# Mutating a nanobody against a mycobacterial secreted protein

The target is a large secreted protein from Mycobacteriaceae, and the sequence used may be one domain of it. Its binding site combines strands with neighbouring loops.

Target: MRTLLALTAAVLAVSTAPAASAETAVLPERPGGAGVVFTDNPAIVDPLPMRAESFSRVADDRAVAVHFTTGTPQCYGVHATVAETPETVTVDLRSGTLPEAVGQACILIAVAGTVDVPLQNPLGARQVLTAF

Starting nanobody: QVQLVESGGGLVQPGGSLRLSCAASRSLSSFYTVGWYRQAPGKERESVASHYSDGSTDYADSVKGRFTISRDNAKNTVYLQMNSLKPEDTAVYYCTTMMRRAGLVSWGQGTQVTVSS

Modelled complex:
């Protein structure tokens, strides 16, 4: 007679509210160009979303070359991530200041750039989108 | 993003003048460098004039002494005064802004300038 301690495991369902709506657009395929080659830089400061302009296929189909315009690579960098579904590849491209350039007086000249963005799966026939 | 609308292009004789205007959708404060680029048929787009956030200016060698960039922050407007125009100045002229913090660049749709006798 009396008393069982019931252990109540509270399962917290973490409901993540969706992020504020992001816009997407079809990212057109264009020939690879003479743009300045950027290396993906996750350390850029105060990154802001940037609309990619186009993409090109790479030889092994396991990346896309993403084309954009930003500032000089001495002061500015980009960071790209992808979300893949069976039907789409969505590129999330960000632009920001290099950590070593913060507080410097950078010349603001527009530069055509490209960055190779690796994919988990071959691109295949999937549509490429840009988030911004 | 800043929306930019150019105006003031047209047909002009050699030696003539034009003033280009660029209306911005938001304030062009010290956060922005503003500029003018041009692209002639069969050529790459080239910088013509820049007005930096510190108030300094820069010009392509081919236009120095003939072109003047200015901005009116109260009107959110950028200007390009073009004097002593030559046939080689014929191009589509684009207004541009670059945000200093992130290097984000905006372009207008362009305005045609044609210098022909």
């Amino acid at each position: 007679m009396r008393t069982l301690l019931a252990l109540t495991a509270a399962v917290l369902a973490v409901s993540t509210a969706p992020a504020a709506s992001a816009e997407t657009a079809v990212l057109p395929e264009r020939p690879g160009g003479a743009g300045v080659v950027f290396t993906d830089n996750p350390a850029i400061v105060d990154p802001l979303p940037m609309r990619a302009e186009s993409f090109s296929r790479v030889a092994d189909d396991r990346a896309v070359a993403v084309h954009f315009t930003t500032g000089t690579p001495q002061c500015y960098g980009v960071h790209a991530t992808v979300a893949e579904t069976p039907e789409t590849v969505t590129v999330d491209l960000r632009s920001g200041t290099l950590p070593e350039a913060v507080g410097q007086a950078c010349i603001l000249i527009a530069v055509a750039g490209t960055v190779d963005v690796p994919l988990q799966n071959p691109l295949g026939a999937r549509q490429v989108l840009t988030a911004f | 993003q800043v929306q930019l609308v150019e105006s003031g292009g047209g047909l002009v004789q050699p030696g003539g003048s034009l003033r280009l205007s660029c209306a911005a959708s938001r304030s062009l404060s010290s956060f922005y460098t503003v500029g003018w680029y041009r692209q002639a048929p069969g050529k790459e787009r080239e910088s013509v004039a820049s007005h930096y956030s510190d108030g300094s200016t820069d010009y392509a060698d081919s236009v120095k002494g003939r072109f003047t960039i200015s901005r009116d922050n109260a009107k959110n407007t950028v200007y390009l005064q073009m004097n002593s125009l030559k046939p080689e100045d014929t191009a589509v002229y684009y207004c541009t802004t670059m945000m200093r913090r992130a290097g984000l660049v905006s372009w207008g749709q362009g305005t045609q300038v044609t210098v022909s006798s």

Numbering runs sequentially along each chain, not by an antibody scheme. All structures and outcomes here are computational predictions, and none has been measured.

The starting design is the first lead. Each trial mutates the current lead, and its mutations carry forward only if it takes that place.

## Trial 1

With leucine in place of Thr33 in CDR1 and glycine in place of Ala102 in CDR3, the nanobody scores below the current lead. Thr33 rests against the target's Leu108, while Ala102 touches target Leu48 and hydrogen-bonds through its backbone to Ser95. Glycine removes a methyl group and may loosen the loop, but the variant has no reliable pose to confirm this.

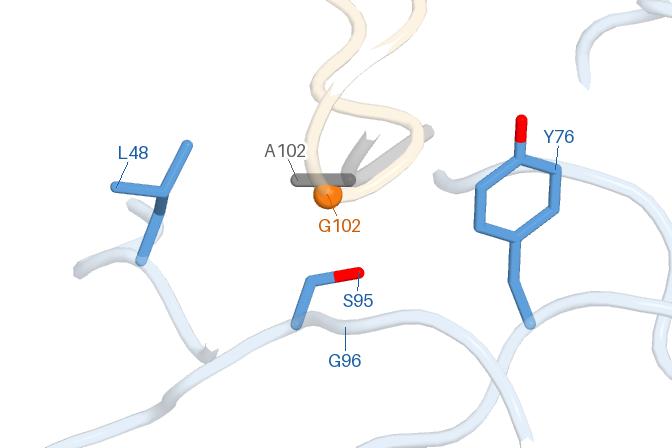
Glycine in place of Ala102 near target Leu48 and Ser95, with the old side chain gray, the new orange and target residues blue. In every panel, a dashed line is a polar contact in that particular model; the text counts only contacts that most of the models share.

## Trial 2

Four CDR3 mutations, asparagine in place of Arg100, glutamate in place of Arg101, methionine in place of Gly103 and tyrosine in place of Leu104, score far below the current lead. The original residues contact the target's Tyr76, Asp46, Thr70 and Met50, respectively. No dependable pose emerges. One plausible cost is putting negatively charged glutamate beside the target's acidic Asp46.

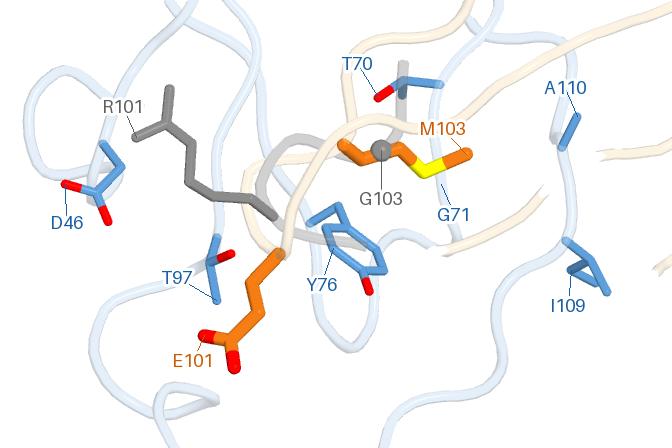
Methionine at 103 and glutamate at 101, with target Asp46, Thr70 and Tyr76.

## Trial 3

This trial puts alanine in place of Tyr52, serine in place of Arg100, tryptophan in place of Arg101 and phenylalanine in place of Leu104. It scores far below the current lead, and its placement is uncertain. The first two mutations shorten side chains lying against the target's Ile107 and Leu108. The others introduce rigid rings where more flexible chains meet target Leu48.

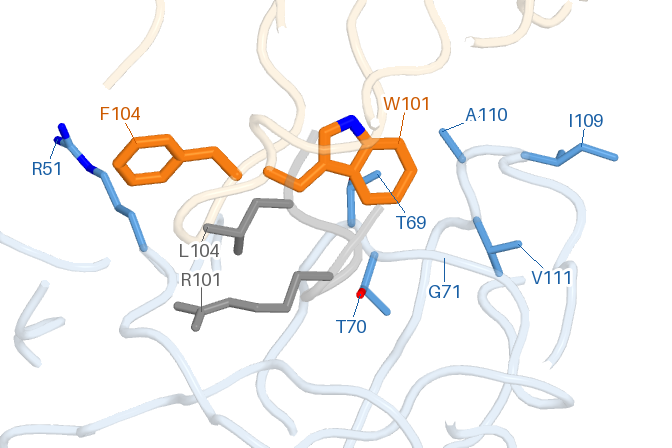
Tryptophan at 101 and phenylalanine at 104, overlaid on the earlier pose with target Thr69, Thr70 and Ala110.

## Trial 4

Aspartate in place of Tyr52, histidine in place of Met98, tyrosine in place of Arg100 and histidine in place of Arg101 together score far below the current lead. Met98 normally nestles among the target's Gly71, Leu108, Ile109 and Ala110. A polar ring may suit that greasy patch poorly, although four mutations and an unsettled pose leave the cause open.

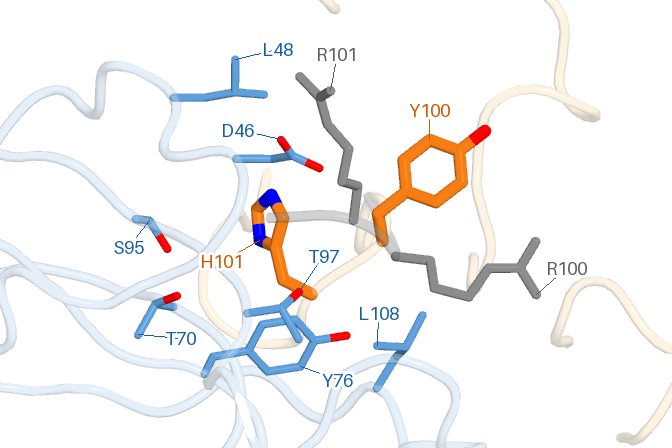
Histidine at 101 and tyrosine at 100, overlaid on the earlier pose with target Asp46, Tyr76 and Leu108.

## Trial 5

A variant with valine in place of Met98 and tyrosine in place of Arg101 scores below the current lead. Valine is hydrophobic but short, so it may not span methionine's patch around target Ile109. Tyrosine gives up the positive charge beside target Asp46. The model cannot place this variant with confidence.

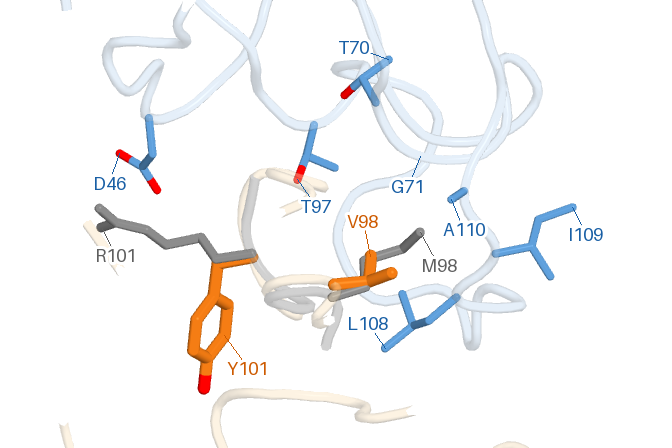
Valine at 98 and tyrosine at 101, with target Asp46, Leu108 and Ile109.

## Trial 6

Leucine in place of Arg101 and phenylalanine in place of Leu104 score far below the current lead. Both original residues lean on the target's Leu48. Hydrophobic replacements might seem suitable, yet no convincing pose results. Arginine's pairing of a long carbon chain with a polar tip may matter, as may leucine's shape at 104.

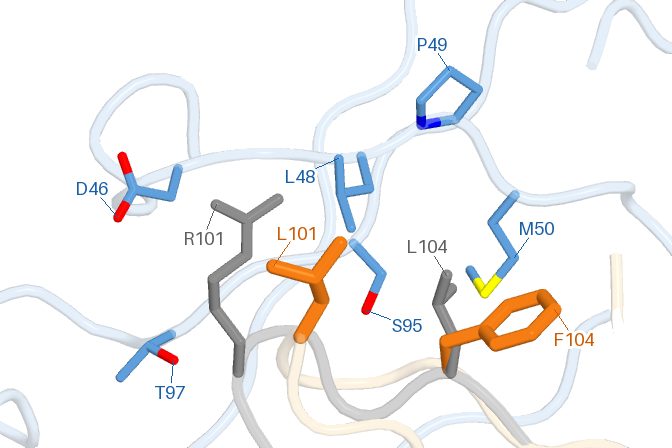
Leucine at 101 and phenylalanine at 104, overlaid on the earlier pose with target Asp46, Leu48 and Met50.

## Trial 7

Here phenylalanine goes in place of Thr33, Tyr52 and Leu104, and alanine in place of Val105. The design scores below the current lead, without a trustworthy pose. Val105 lies against the target's Thr69 and Ala110, which alanine would cover less well. Phenylalanine at 104 has now appeared in three losing variants, always with other mutations.

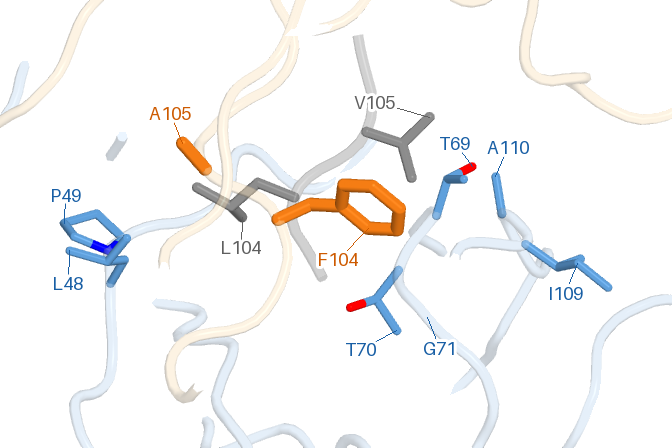
Phenylalanine at 104 and alanine at 105, with target Leu48, Thr69 and Ala110.

## Trial 8

Leucine in place of Thr33, with glutamate in place of Tyr52 in CDR2, scores far above the current lead and replaces it. Leu33 keeps the contact with target Leu108, now pairing two hydrophobic side chains. Glu52 only grazes target Cys106 and Ile107, where tyrosine sat against Ile107. The binder's Arg101 also gains a hydrogen bond between its backbone and that of target Thr97.

Neither mutation is isolated. Leu33 also appeared in trial 1, so the accompanying mutation evidently matters.

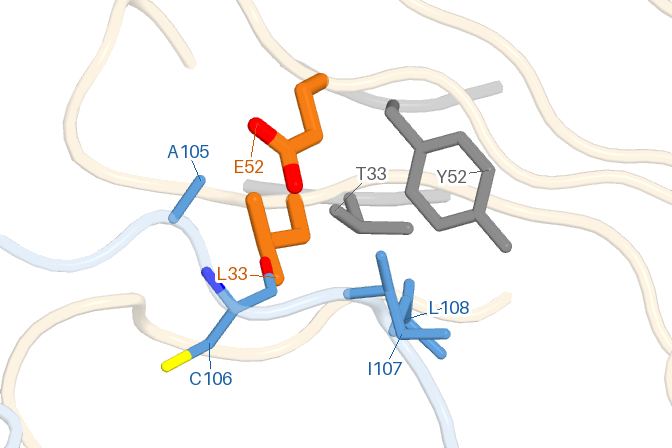
Glutamate at 52 and leucine at 33, with target Cys106, Ile107 and Leu108.

## Trial 9

Tyrosine in place of Leu33 and isoleucine in place of Gly103 score far below the current lead. Leu33 meets target Leu108, and Gly103's backbone hydrogen-bonds to target Thr70. Both replacements add bulk, so crowding is plausible, but the pose is too uncertain to show it.

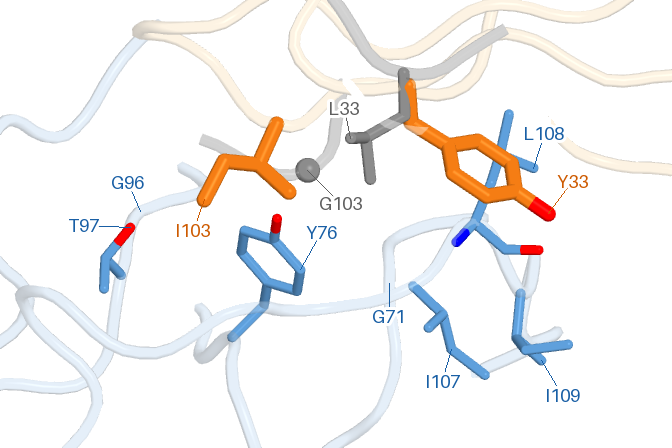
Isoleucine at 103 and tyrosine at 33, overlaid on the earlier pose with target Gly71, Tyr76 and Leu108.

## Trial 10

With asparagine in place of Arg101 and lysine in place of Ala102, the design scores far below the current lead and finds no clear pose. Arg101's side chain hydrogen-bonds to the backbone of target Asp46, a reach asparagine probably lacks. Lysine brings length and charge to alanine's spot beside target Leu48.

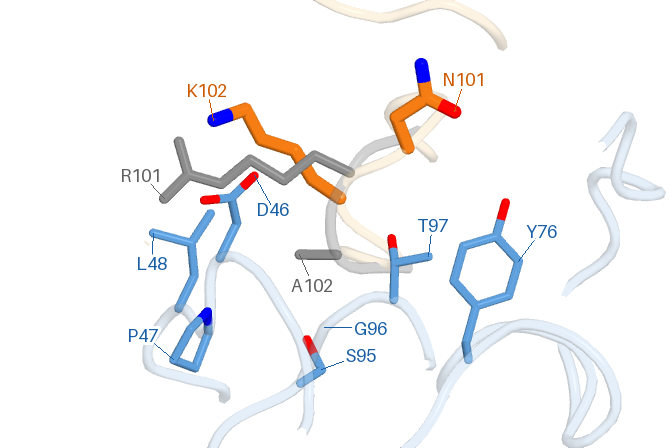
Lysine at 102 and asparagine at 101, with target Asp46, Leu48 and Ser95.

## Trial 11

This trial places tyrosine in place of both Glu52 and Met99, serine in place of Arg100 and glycine in place of Ala102. It scores far below the current lead. Met99 and Ala102 both touch target Leu48, and Arg100's backbone bonds to target Tyr76. Serine and glycine could keep backbone bonds in principle, but may leave CDR3 too mobile. No reliable pose tests that idea.

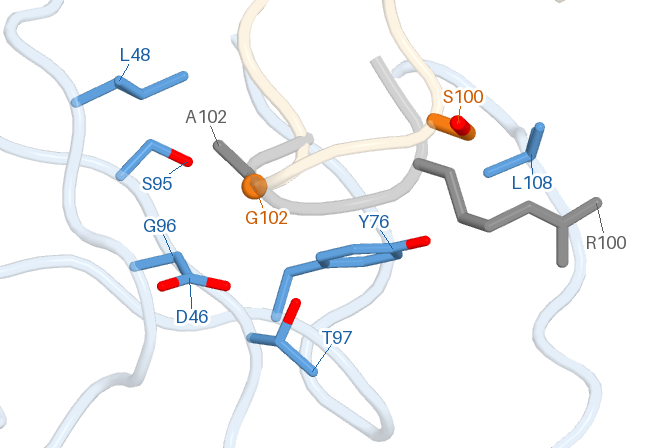
Glycine at 102 and serine at 100, with target Leu48, Tyr76 and Ser95.

## Trial 12

Tyrosine in place of Gly35 in CDR1 and leucine in place of Met98 score far below the current lead. Tyr35 adds a hydrogen bond to the backbone of target Leu108, and the binder's Gly103 gains one to target Gly71. However, Leu98 retains only Leu108, losing methionine's contacts with target Gly71 and Tyr76.

The binder's framework residues Tyr37 and Trp107 also lose their hydrogen bond and packing, respectively, with target Ala110, and Arg101 loses its bond to the backbone of target Thr97. These losses appear to outweigh the gains.

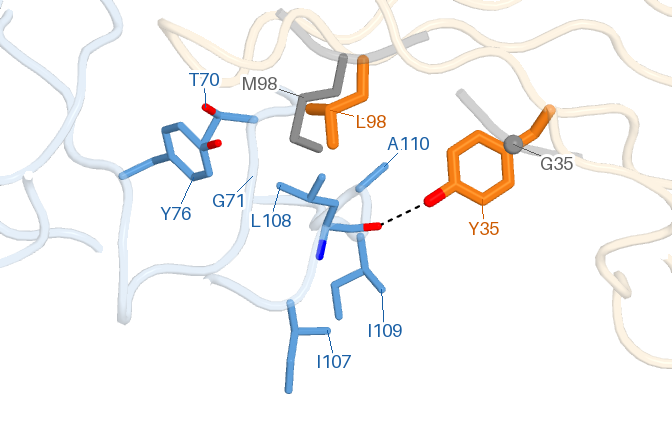
Leucine at 98 and tyrosine at 35, with target Gly71, Tyr76, Leu108 and Ala110.

## Trial 13

Arginine in place of Glu52, lysine in place of Arg100, leucine in place of Ala102 and valine in place of Gly103 score far below the current lead. The placement is unresolved. Ala102 and Gly103 bring their backbones close enough to bond with target Ser95 and Thr70, and branched side chains may obstruct that approach.

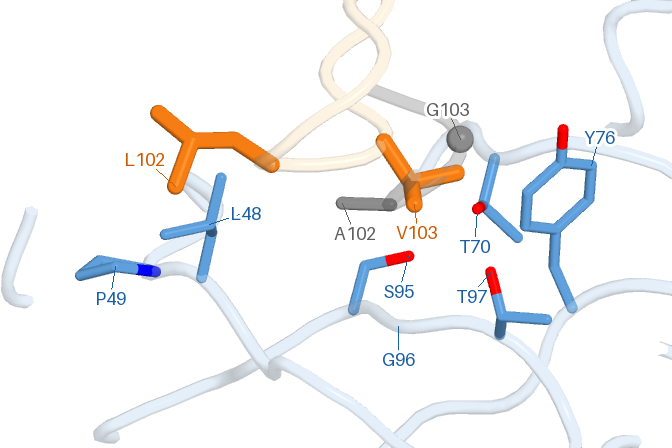
Valine at 103 and leucine at 102, overlaid on the earlier pose with target Leu48, Thr70 and Ser95.

## Trial 14

The nanobody scores far below the current lead with valine in place of Gly35 and glycine in place of its own Thr97. Both original residues merely brush target Leu108, so their contacts do not explain the drop. No firm pose emerges, and the nanobody's own structure may be disturbed.

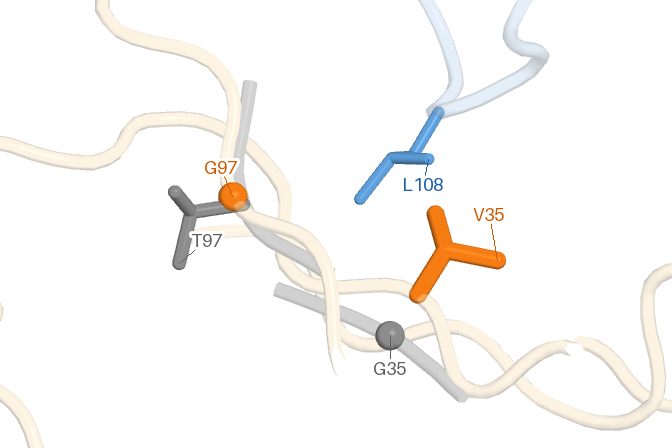
Valine at 35 and glycine at 97, overlaid on the earlier pose with target Leu108.

## Trial 15

Tyrosine in place of Glu52, isoleucine in place of Thr57 in CDR2, arginine in place of Met99 and alanine in place of Gly103 score above the current lead, and all four carry forward. Ala103 rests on target Tyr76, where glycine's contact was a backbone bond to Thr70. Arg99 only skims target Leu48 and Leu108, while Tyr52 and Ile57 make no consistent contact.

The pose shifts. The binder's Gln1 and Tyr32 meet target Phe132 and Leu108, respectively, and its Arg45 forms a salt bridge with target Glu53. Meanwhile, binder Leu33 leaves Leu108, Tyr37 loses its bond to Ala110 and Met98 leaves Gly71. No single mutation can be credited.

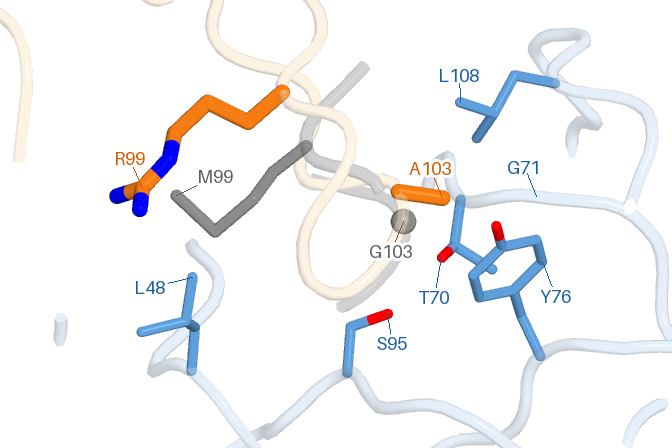
Alanine at 103 and arginine at 99, with target Leu48, Tyr76 and Leu108.

## Trial 16

Phenylalanine in place of Arg99, proline in place of Arg100, glycine in place of Ala103 and glutamine in place of Leu104 score far below the current lead, with no credible pose. Proline constrains the backbone where Arg100 meets target Leu108. Glycine removes the methyl against target Tyr76, and glutamine brings a polar group to hydrophobic Leu48 and Met50. Any of these could contribute.

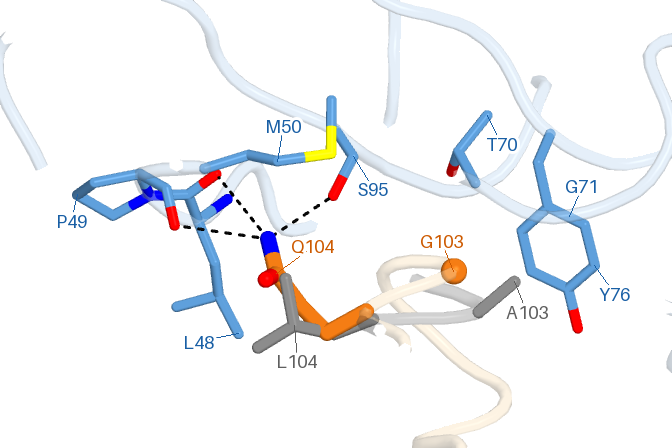
Glutamine at 104 and glycine at 103, with target Leu48, Met50 and Tyr76.

## Trial 17

Glutamate in place of Tyr32 in CDR1 scores above the current lead and is kept. Tyrosine lay against target Leu108, which glutamate hardly reaches. The binder's Leu33 regains that contact, and Tyr37 again bonds to the backbone of target Ala110 and also packs against it. Binder Gln1, Arg45 and Arg100 lose their contacts with target Phe132, Glu53 and Leu108, respectively.

This lone mutation accounts for the gain, perhaps because removing the ring lets its neighbours settle.

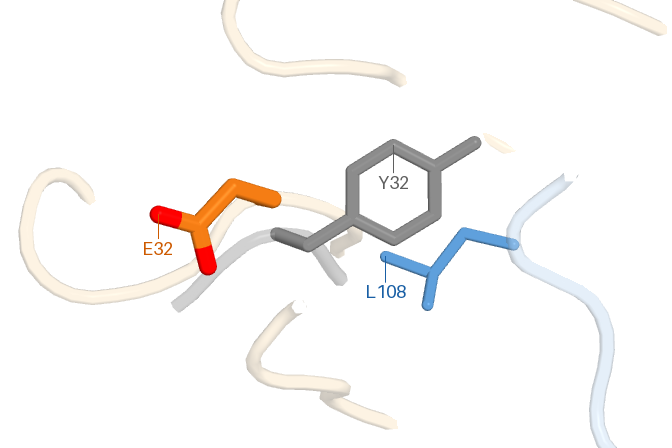
Glutamate at 32, with target Leu108.

## What the target wants

The design from trial 17 is the best overall and scores far above the start, with a confidently predicted interface. It carries Glu32, Leu33, Ile57, Arg99 and Ala103, and position 52 is tyrosine once more.

Final nanobody: QVQLVESGGGLVQPGGSLRLSCAASRSLSSFELVGWYRQAPGKERESVASHYSDGSIDYADSVKGRFTISRDNAKNTVYLQMNSLKPEDTAVYYCTTMRRRAALVSWGQGTQVTVSS

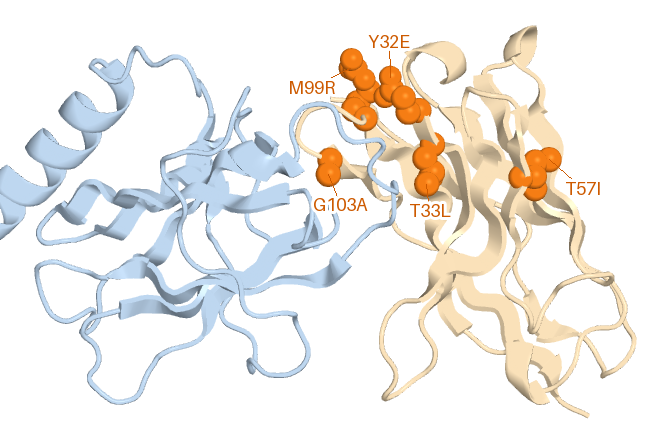
The final complex, with the target pale blue, the binder pale orange and side chains that differ from the start as orange spheres.

The predictions favor hydrophobic cover for the target's Leu108 to Ala110 stretch, supplied by the binder's Leu33, flexible Met98, Val105 and Trp107. Binder Tyr37 and Tyr52 add hydrogen bonds to that stretch's backbone. At binder position 32, glutamate is preferred to tyrosine.

In CDR3, they favor long, polar-tipped arginines at 100 and 101, which reach the backbones of target Cys106 and Asp46. Small alanines suit 102 and 103, close to target Thr70, Tyr76 and Ser95, and leucine suits 104, against target Leu48.

They disfavor replacing binder Met98, Arg100, Arg101 or Leu104, enlarging Gly35, using glycine at 102, or putting anything larger than alanine at 102 or 103. These warnings all come from combined mutations, so each is provisional for any one position.